# Tuning a nanobody against NuoE

The target is bacterial NADH-quinone oxidoreductase subunit NuoE: MSEAVETKVEEKEIDLAGANEILDHYEDMPGALMPVLQAIQEHYGYIPEPTVHLAAERLNVYTSQIFGVLTFYAQFHLEPRGKYIIRVCKGTACHVRGANRIGDTIKERLGVGHAETTEDLKFTAEYVACIGACGMAPVIMVNDATYGSLTVQKMNEVIDKYVSMD

The starting nanobody, numbered sequentially along its chain: QVQLQESGGGLVQAGGSLRLSCAASGRTESLRTMGWFRQAPGTEREFVAAILVSSGRTYYADSVKGRFTISIDKAKNTVYLQMNSLKPEDTAVYYCAALGPLDSSSGETYWGQGTQVTVSS

A model of the two together, with the target as the first chain:
């Protein structure tokens, strides 16, 4: 039995129409690279690699300039992200109150650690320095929803809720 | 904080190979990306290669693709750059870089002190 696990699928799945439209808008502007990359990410949810090559060609910049930005600016994502982004506060105050156990629960239930996304593209876990709700620690956010005073049992209940949702 | 220590630079003849290493220490569990930049005299620092720590996915500048390979040993928090078929234009100071921690803002890039690679004709 073969394990024809290959990269070709990822390159062929990206519709470049959105990226071309973005580039039509920005390409004649000075300093277009950052606005173009931000718009591409807003459109696709991440930066697909084929859009990097398109942007390099149309903006007349080296791919090394684009990859340098994308790989070392935290705001950019080079891989698809889950429908539900679980942000776990790991700041000093939240850490003292047991955020480790919450992260462990997410790993046990969903199979993902920091910056990982489930294979079905449903969940991404991220550990963040501070959500700004330390009085509610341990605290997480799922997209825009905040869940505080978490125990392992409550964390499992939150996971059950989202697992049952599309 | 994160500290980065490069090694493996040196002098090599064109067509030769070198392997650079970069060991990360400190708060490494939240690193997202590790990679390499280089800077030749009179030029701006340029991206060479990067690897996403969690997925292992790699990215290369076009000028090195097919010749350089980045890899990571997560247990040692060490990234490697295998440089094959070296050319005189690869001569530069090579810097290890790491992105972390988790904040969304730019500017949390850590840098090593650099290691010299010199490729003679």
């Amino acid at each position: 039995m073969s394990e024809a696990v290959e990269t070709k699928v990822e390159e062929k799945e990206i519709d470049l129409a959105g990226a071309n439209e973005i580039l039509d808008h920005y390409e004649d502007m000075p300093g277009a690279l950052m606005p173009v990359l931000q718009a591409i990410q807003e459109h696709y949810g991440y930066i697909p690699e084929p859009t990097v090559h398109l942007a390099a060609e149309r903006l007349n910049v080296y791919t090394s300039q684009i990859f340098g930005v994308l790989t070392f600016y935290a705001q950019f994502h080079l891989e698809p992200r889950g429908k539900y982004i679980i942000r776990v506060c790991k700041g000093t105050a939240c850490h003292v109150r047991g955020a480790n156990r919450i992260g462990d629960t997410i790993k046990e239930r969903l199979g993902v650690g920091h910056a990982e996304t489930t294979e079905d593209l449903k969940f991404t876990a991220e550990y963040v320095a501070c959500i700004g709700a330390c009085g509610m620690a341990p605290v997480i956010m799922v997209n825009d929803a905040t869940y505080g005073s978490l125990t392992v049992q409550k964390m499992n209940e939150v996971i059950d809720k989202y697992v049952s949702m599309d | 904080q994160v500290q980065l220590q490069e090694s493996g630079g040196g002098l090599v003849q064109a067509g030769g190979s070198l392997r650079l290493s970069c060991a990360a220490s400190g708060r490494t569990e939240s690193l997202r990306t590790m990679g390499w930049f280089r800077q030749a005299p009179g030029t701006e620092r340029e991206f060479v290669a990067a690897i996403l720590v969690s997925s292992g996915r790699t990215y290369y500048a076009d000028s090195v693709k097919g010749r350089f390979t980045i890899s990571i040993d997560k247990a040692k928090n060490t990234v490697y750059l295998q440089m094959n078929s070296l050319k005189p234009e690869d001569t530069a100071v090579y810097y290890c870089a790491a992105l972390g921690p988790l904040d969304s803002s730019s500017g949390e890039t850590y840098w090593g002190q650099g290691t010299q690679v010199t490729v003679s004709s």

All structures and binding outcomes here are computed predictions, not measurements.

## Trial 1

Problem: With the starting nanobody as the reference, what do S30T in CDR1 and S104A in CDR3 do?

Solution: The pair is predicted to bind far better and becomes the reference. Binder S30 only grazes target H114, whereas T30, with its extra methyl, rests against target K90, Y127 and V128 and hydrogen-bonds to H114 through its backbone. Binder L31 and P101 gain backbone hydrogen bonds, and R32 a salt bridge to target E126. Binder A104 stays peripheral, so T30 is the likelier cause, though neither mutation is isolated.

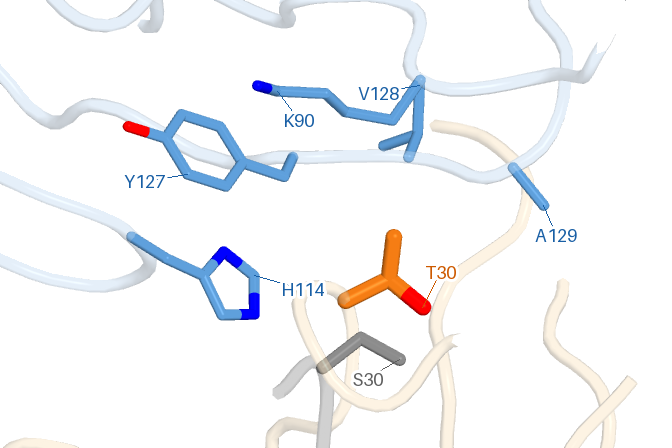
S30T, with the old side chain gray, the new one orange, and target K90, H114, Y127, V128 and A129 blue. Each close-up shows one of several predicted models, with close polar atoms joined by dashes; a bond that most other predictions lack is treated as absent in the text.

## Trial 2

Problem: How does R32N, a shorter, neutral side chain in CDR1, fare?

Solution: The modelled interaction gets weaker, and the reference stays. Arginine hydrogen-bonds to the target backbone at Y73, A74 and F76 and pairs with target E126. Asparagine bonds only to target H114, probably lacking the reach and charge for the rest.

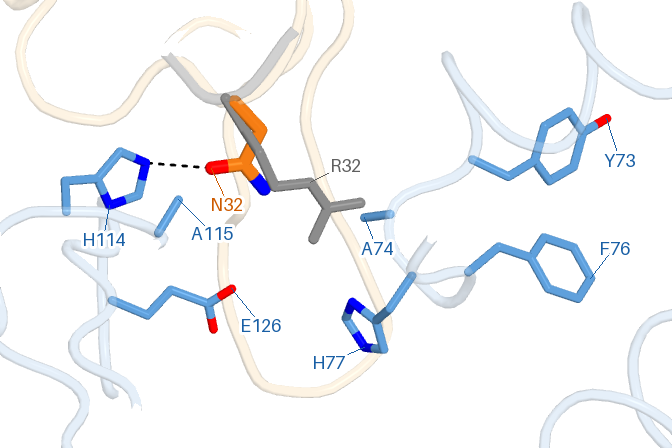
R32N near target Y73, A74, F76, H114 and E126.

## Trial 3

Problem: What follows from placing isoleucines in CDR3 with A98I and S106I?

Solution: The variant is inferior by the score and is dropped. Binder I98 only brushes target F72, as alanine does, and I106 loses a faint contact with target A74. Binder R32 also loses its salt bridge, so the added bulk may disturb neighbours without adding useful packing.

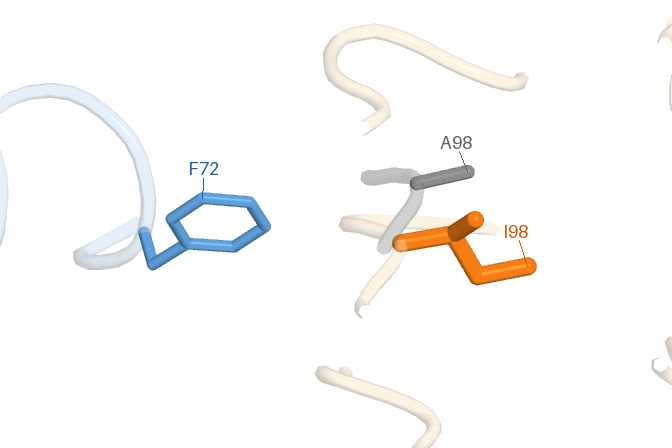
A98I beside target F72.

## Trial 4

Problem: Does shortening an acidic CDR1 side chain with E29D matter?

Solution: Predicted binding is about the same, so the reference keeps E29. Glutamate lies against target K90, while aspartate only skims target K90, H114 and Y127. That packing apparently contributes little, at least while the charge is preserved.

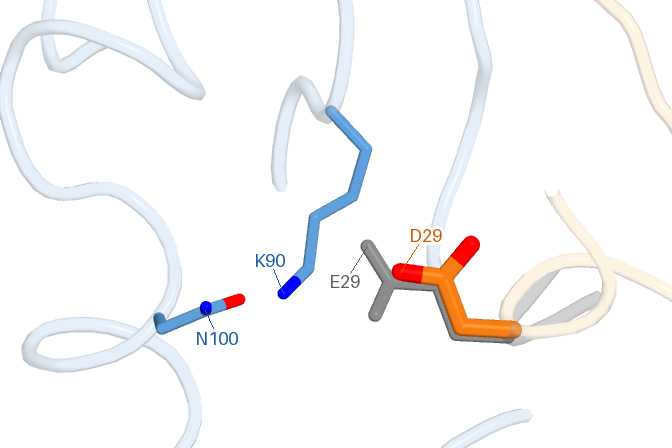
E29D with target K90 and N100.

## Trial 5

Problem: What happens when S54N in CDR2 accompanies A97F in CDR3?

Solution: Together they are predicted to destabilize the complex, and neither is kept. Binder N54 trades packing against target A115 for a hydrogen bond to the H114 backbone. Binder position 97 shifts its contact from target F72 to T71, and binder T33 and L99 lose their packing with F72, although W111 gains some. The new ring may crowd this patch.

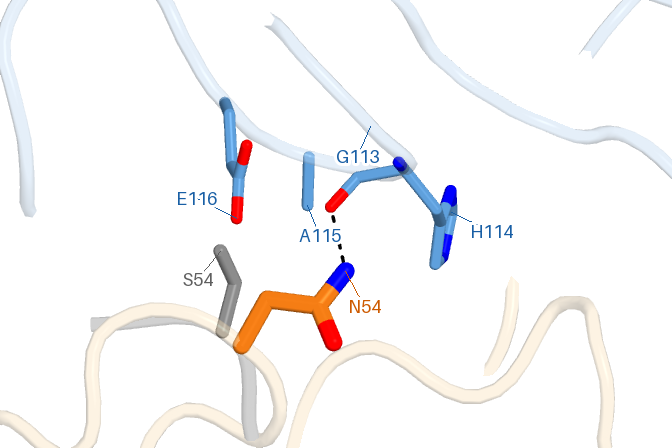
S54N alongside target G113, H114, A115 and E116.

## Trial 6

Problem: How does CDR2 respond to the larger side chains of S54Y and S55K?

Solution: The modelled interaction gets much weaker, leaving the reference unchanged. Tyrosine spreads over target K107, G113, H114 and E116, and lysine exchanges serine's hydrogen bond to target E79 for contacts with E116 and T117. Meanwhile binder T30, L31 and R32 all lose contacts, suggesting that CDR2's gains come at CDR1's expense.

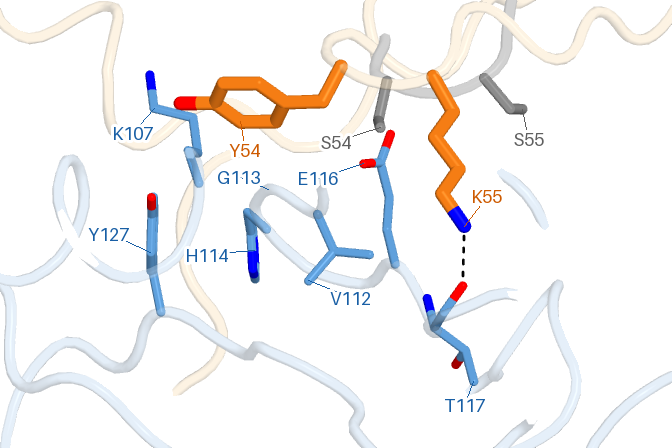
S54Y and S55K with target K107, G113, H114, E116 and T117.

## Trial 7

Problem: What is the effect of G35L in CDR1 with L102F in CDR3?

Solution: This design is predicted to bind far worse and is set aside. Binder L35 presses against target T71 and F102 against target H77, where the old residues make only glancing contacts. However, binder T33 loses its hydrogen bond to the T71 backbone, and R32 its salt bridge. Either larger side chain could be displacing them.

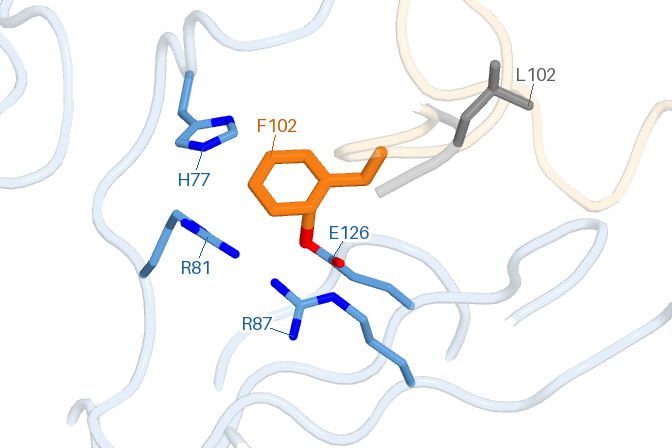
L102F, with the old binder laid onto the new pose, near target H77, R81, R87 and E126.

## Trial 8

Problem: Where do S54G in CDR2 and T109V in CDR3 take the design?

Solution: They are predicted to stabilize the complex, and both enter the reference. Glycine gives up serine's packing against target A115, while valine turns a light touch on target F72 into real packing. Replacing a hydroxyl with a methyl plausibly suits that aromatic ring, but glycine's flexibility may also contribute.

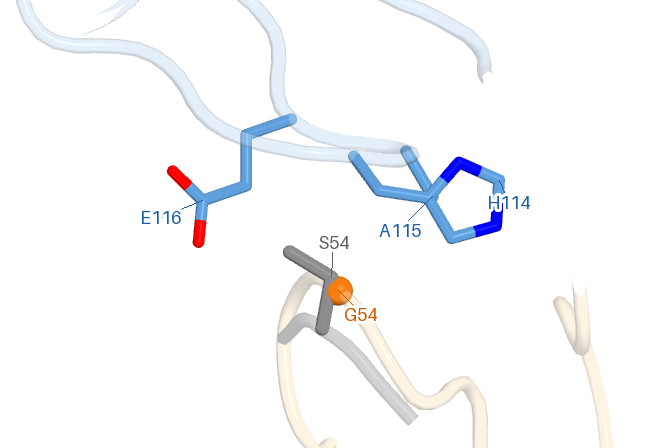
S54G next to target H114, A115 and E116.

## Trial 9

Problem: What if G54S restores the CDR2 serine while A104E adds a charge to CDR3?

Solution: The result is far inferior by the score, so the reference stands. Serine again meets target A115, and glutamate loses alanine's light contacts with target A74, Q75 and R87. These small changes do not explain so large a drop.

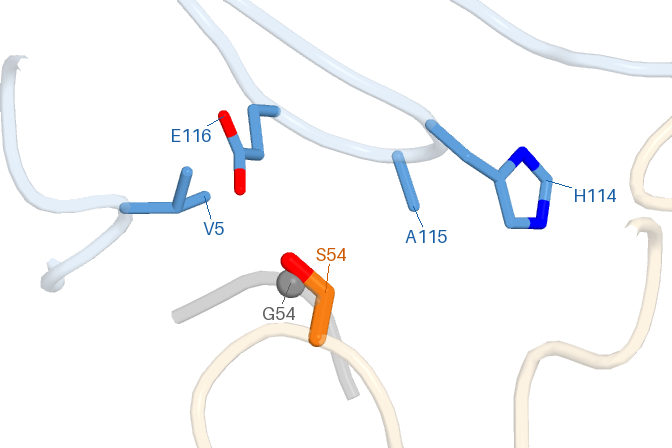
G54S with target V5, H114, A115 and E116.

## Trial 10

Problem: How do the adjacent CDR1 mutations L31F and R32G perform?

Solution: They are predicted to bind worse and are not carried forward. Binder position 31 keeps its backbone hydrogen bond to target H114. Glycine, however, loses arginine's bonds to the target backbone and its salt bridge to target E126. Given trial 2, the missing arginine is the likely cause.

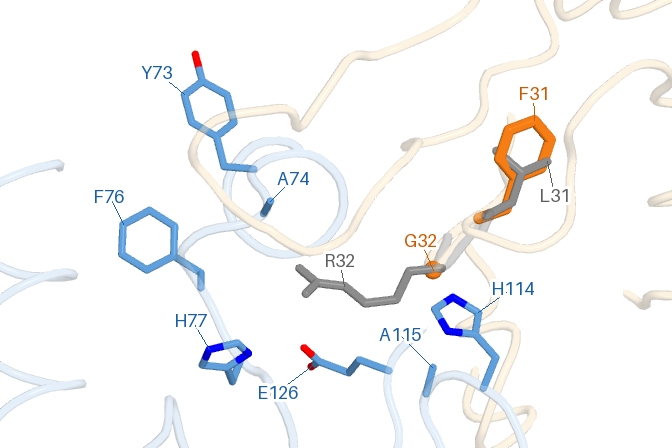
L31F and R32G near target A74, F76, H114 and E126.

## Trial 11

Problem: What does removing a CDR3 charge with D103S do?

Solution: The modelled interaction is essentially unchanged, and D103 stays in the reference. Neither side chain holds a lasting contact with the target, which probably explains the indifference.

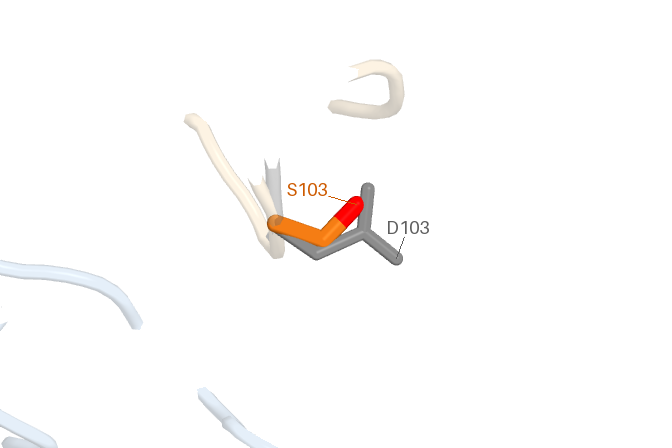
D103S, with no target residue close enough to draw.

## Trial 12

Problem: What comes of T33V in CDR1 combined with Y59L in CDR2?

Solution: The pair is predicted to destabilize the complex greatly and is discarded. Valine resembles threonine in shape but lacks the hydroxyl that bonds to the backbone of target T71, and its packing with target T71 and F72 fades too. Leucine keeps tyrosine's contact with target F67 but not L78. Either loss could matter.

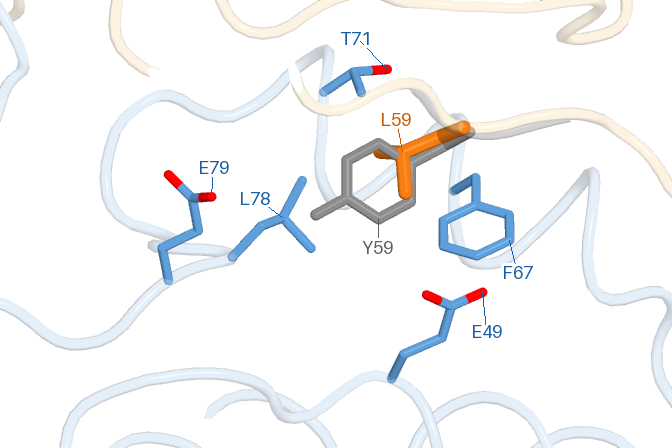
Y59L among target E49, F67, T71, L78 and E79.

## Trial 13

Problem: How does replacing a CDR3 proline through P101L turn out?

Solution: The mutant is predicted to bind better and becomes the reference. Proline only grazes target V128 and A129. Leucine nestles against target A74, E126 and V128, and binder L101 and L102 both form main-chain hydrogen bonds with A129. Binder R32 leaves target A74 and gains bonds to the backbone of L70 and T71. A longer nonpolar side chain and a freer backbone probably help seat the loop.

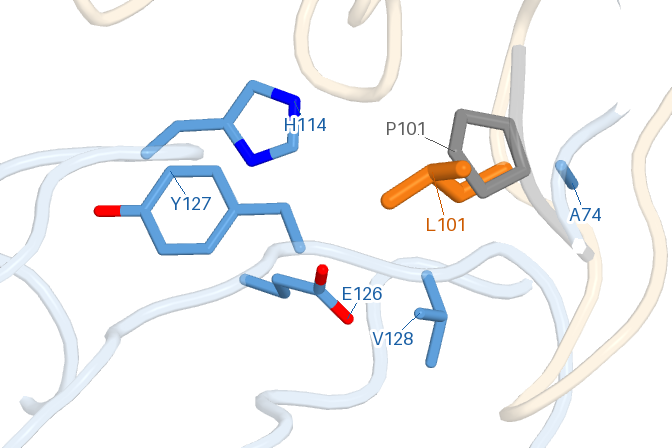
P101L with target A74, H114, E126, Y127 and V128.

## Trial 14

Problem: What happens when L99A and L101V shorten two CDR3 leucines?

Solution: The modelled interaction gets far weaker, so both leucines remain. Alanine loses L99's packing against target F72 and A74. Valine keeps the contacts with target E126, V128 and A129 but no longer reaches A74. Thinner nonpolar cover over this patch is a likely reason, with each mutation's share unknown.

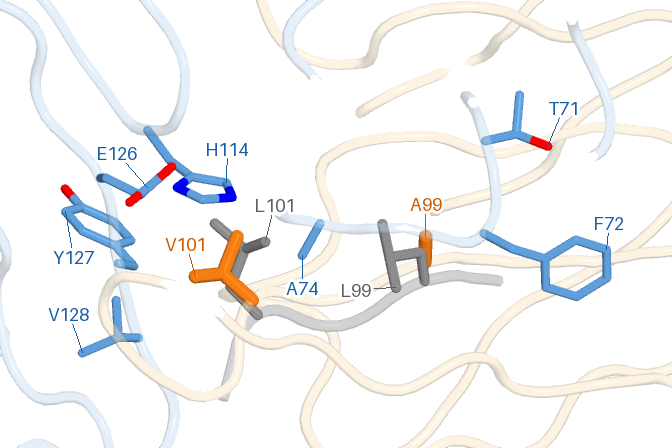
L99A and L101V near target T71, F72, A74, E126 and V128.

## Trial 15

Problem: Do S105H and S106D in CDR3 change the picture?

Solution: The variant is about level by the score and is not adopted. Before and after, both positions only skim target A74, with position 105 also near target Q75. They seem too peripheral for these polar swaps to count.

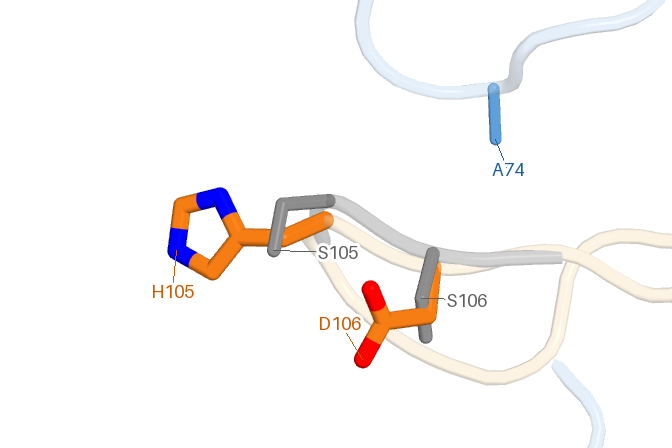
S105H and S106D beside target A74.

## Trial 16

Problem: What does A104S, a return to the starting CDR3 residue, do alone?

Solution: Predicted binding hardly moves, and the reference keeps A104. Both small side chains sit against target R87, and a new salt bridge from binder R57 to target E11 brings no evident benefit. This supports T30 as the main contributor in trial 1, although the surrounding design now differs.

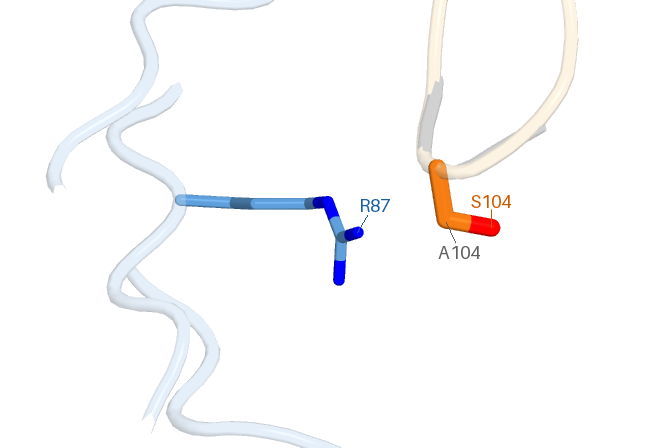
A104S next to target R87.

## Trial 17

Problem: How does L99I, which moves a side-chain branch in CDR3, compare?

Solution: It is predicted to bind worse, so the reference holds. Both isomers lie against target F72 and A74, and binder R32 even regains a hydrogen bond to the A74 backbone. The contacts do not explain the loss, though branching nearer the backbone may fit less comfortably.

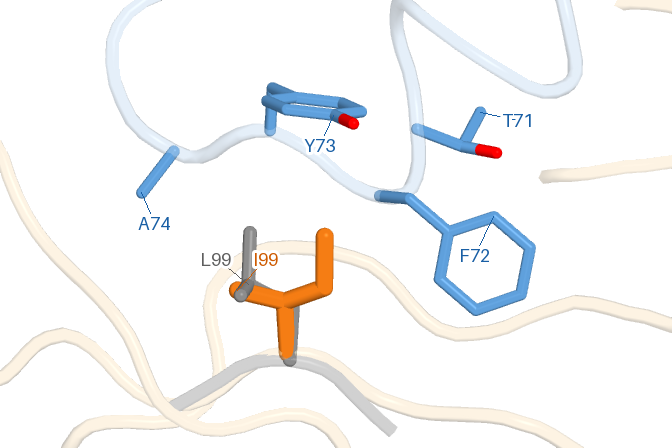
L99I with target T71, F72, Y73 and A74.

## What the target wants

The best design is the reference from trial 13. It carries S30T, S54G, P101L, S104A and T109V, has a confidently modelled interface, and is predicted to bind far better than the start.

Its sequence: QVQLQESGGGLVQAGGSLRLSCAASGRTETLRTMGWFRQAPGTEREFVAAILVGSGRTYYADSVKGRFTISIDKAKNTVYLQMNSLKPEDTAVYYCAALGLLDASSGEVYWGQGTQVTVSS

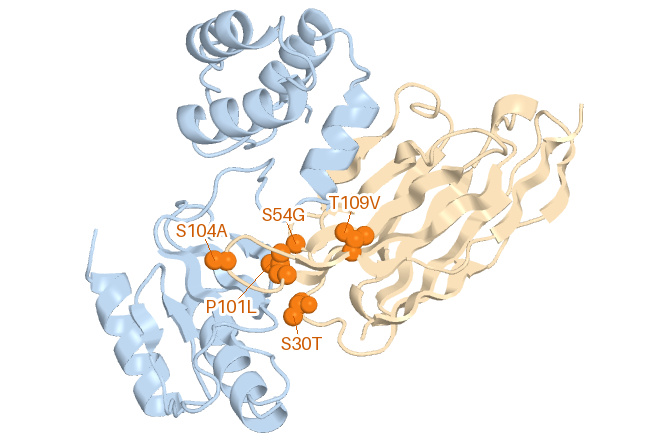
The final complex, with the target pale blue, the binder pale orange and the side chains that differ from the start as orange spheres.

The predictions favor close nonpolar cover of target T71, F72 and A74, supplied by binder F37, A50, A97, L99 and V109, with F47 and Y59 against nearby target F67. Leucine is preferred to isoleucine at binder position 99 and to proline at 101, where it joins T30 against target V128.

They also favor polar groups that reach the target backbone: a long, positive arginine at binder position 32 and, less certainly, threonine's hydroxyl at 33. Binder positions 29 and 103 to 106 tolerate some polar swaps without gain.

The predictions disfavor shortening R32 or the leucines at 99 and 101. Added bulk at binder positions 35, 54, 55, 97, 98 and 102, glutamate at 104 and isoleucine at 106 also call for caution, although each appears only in a paired mutation.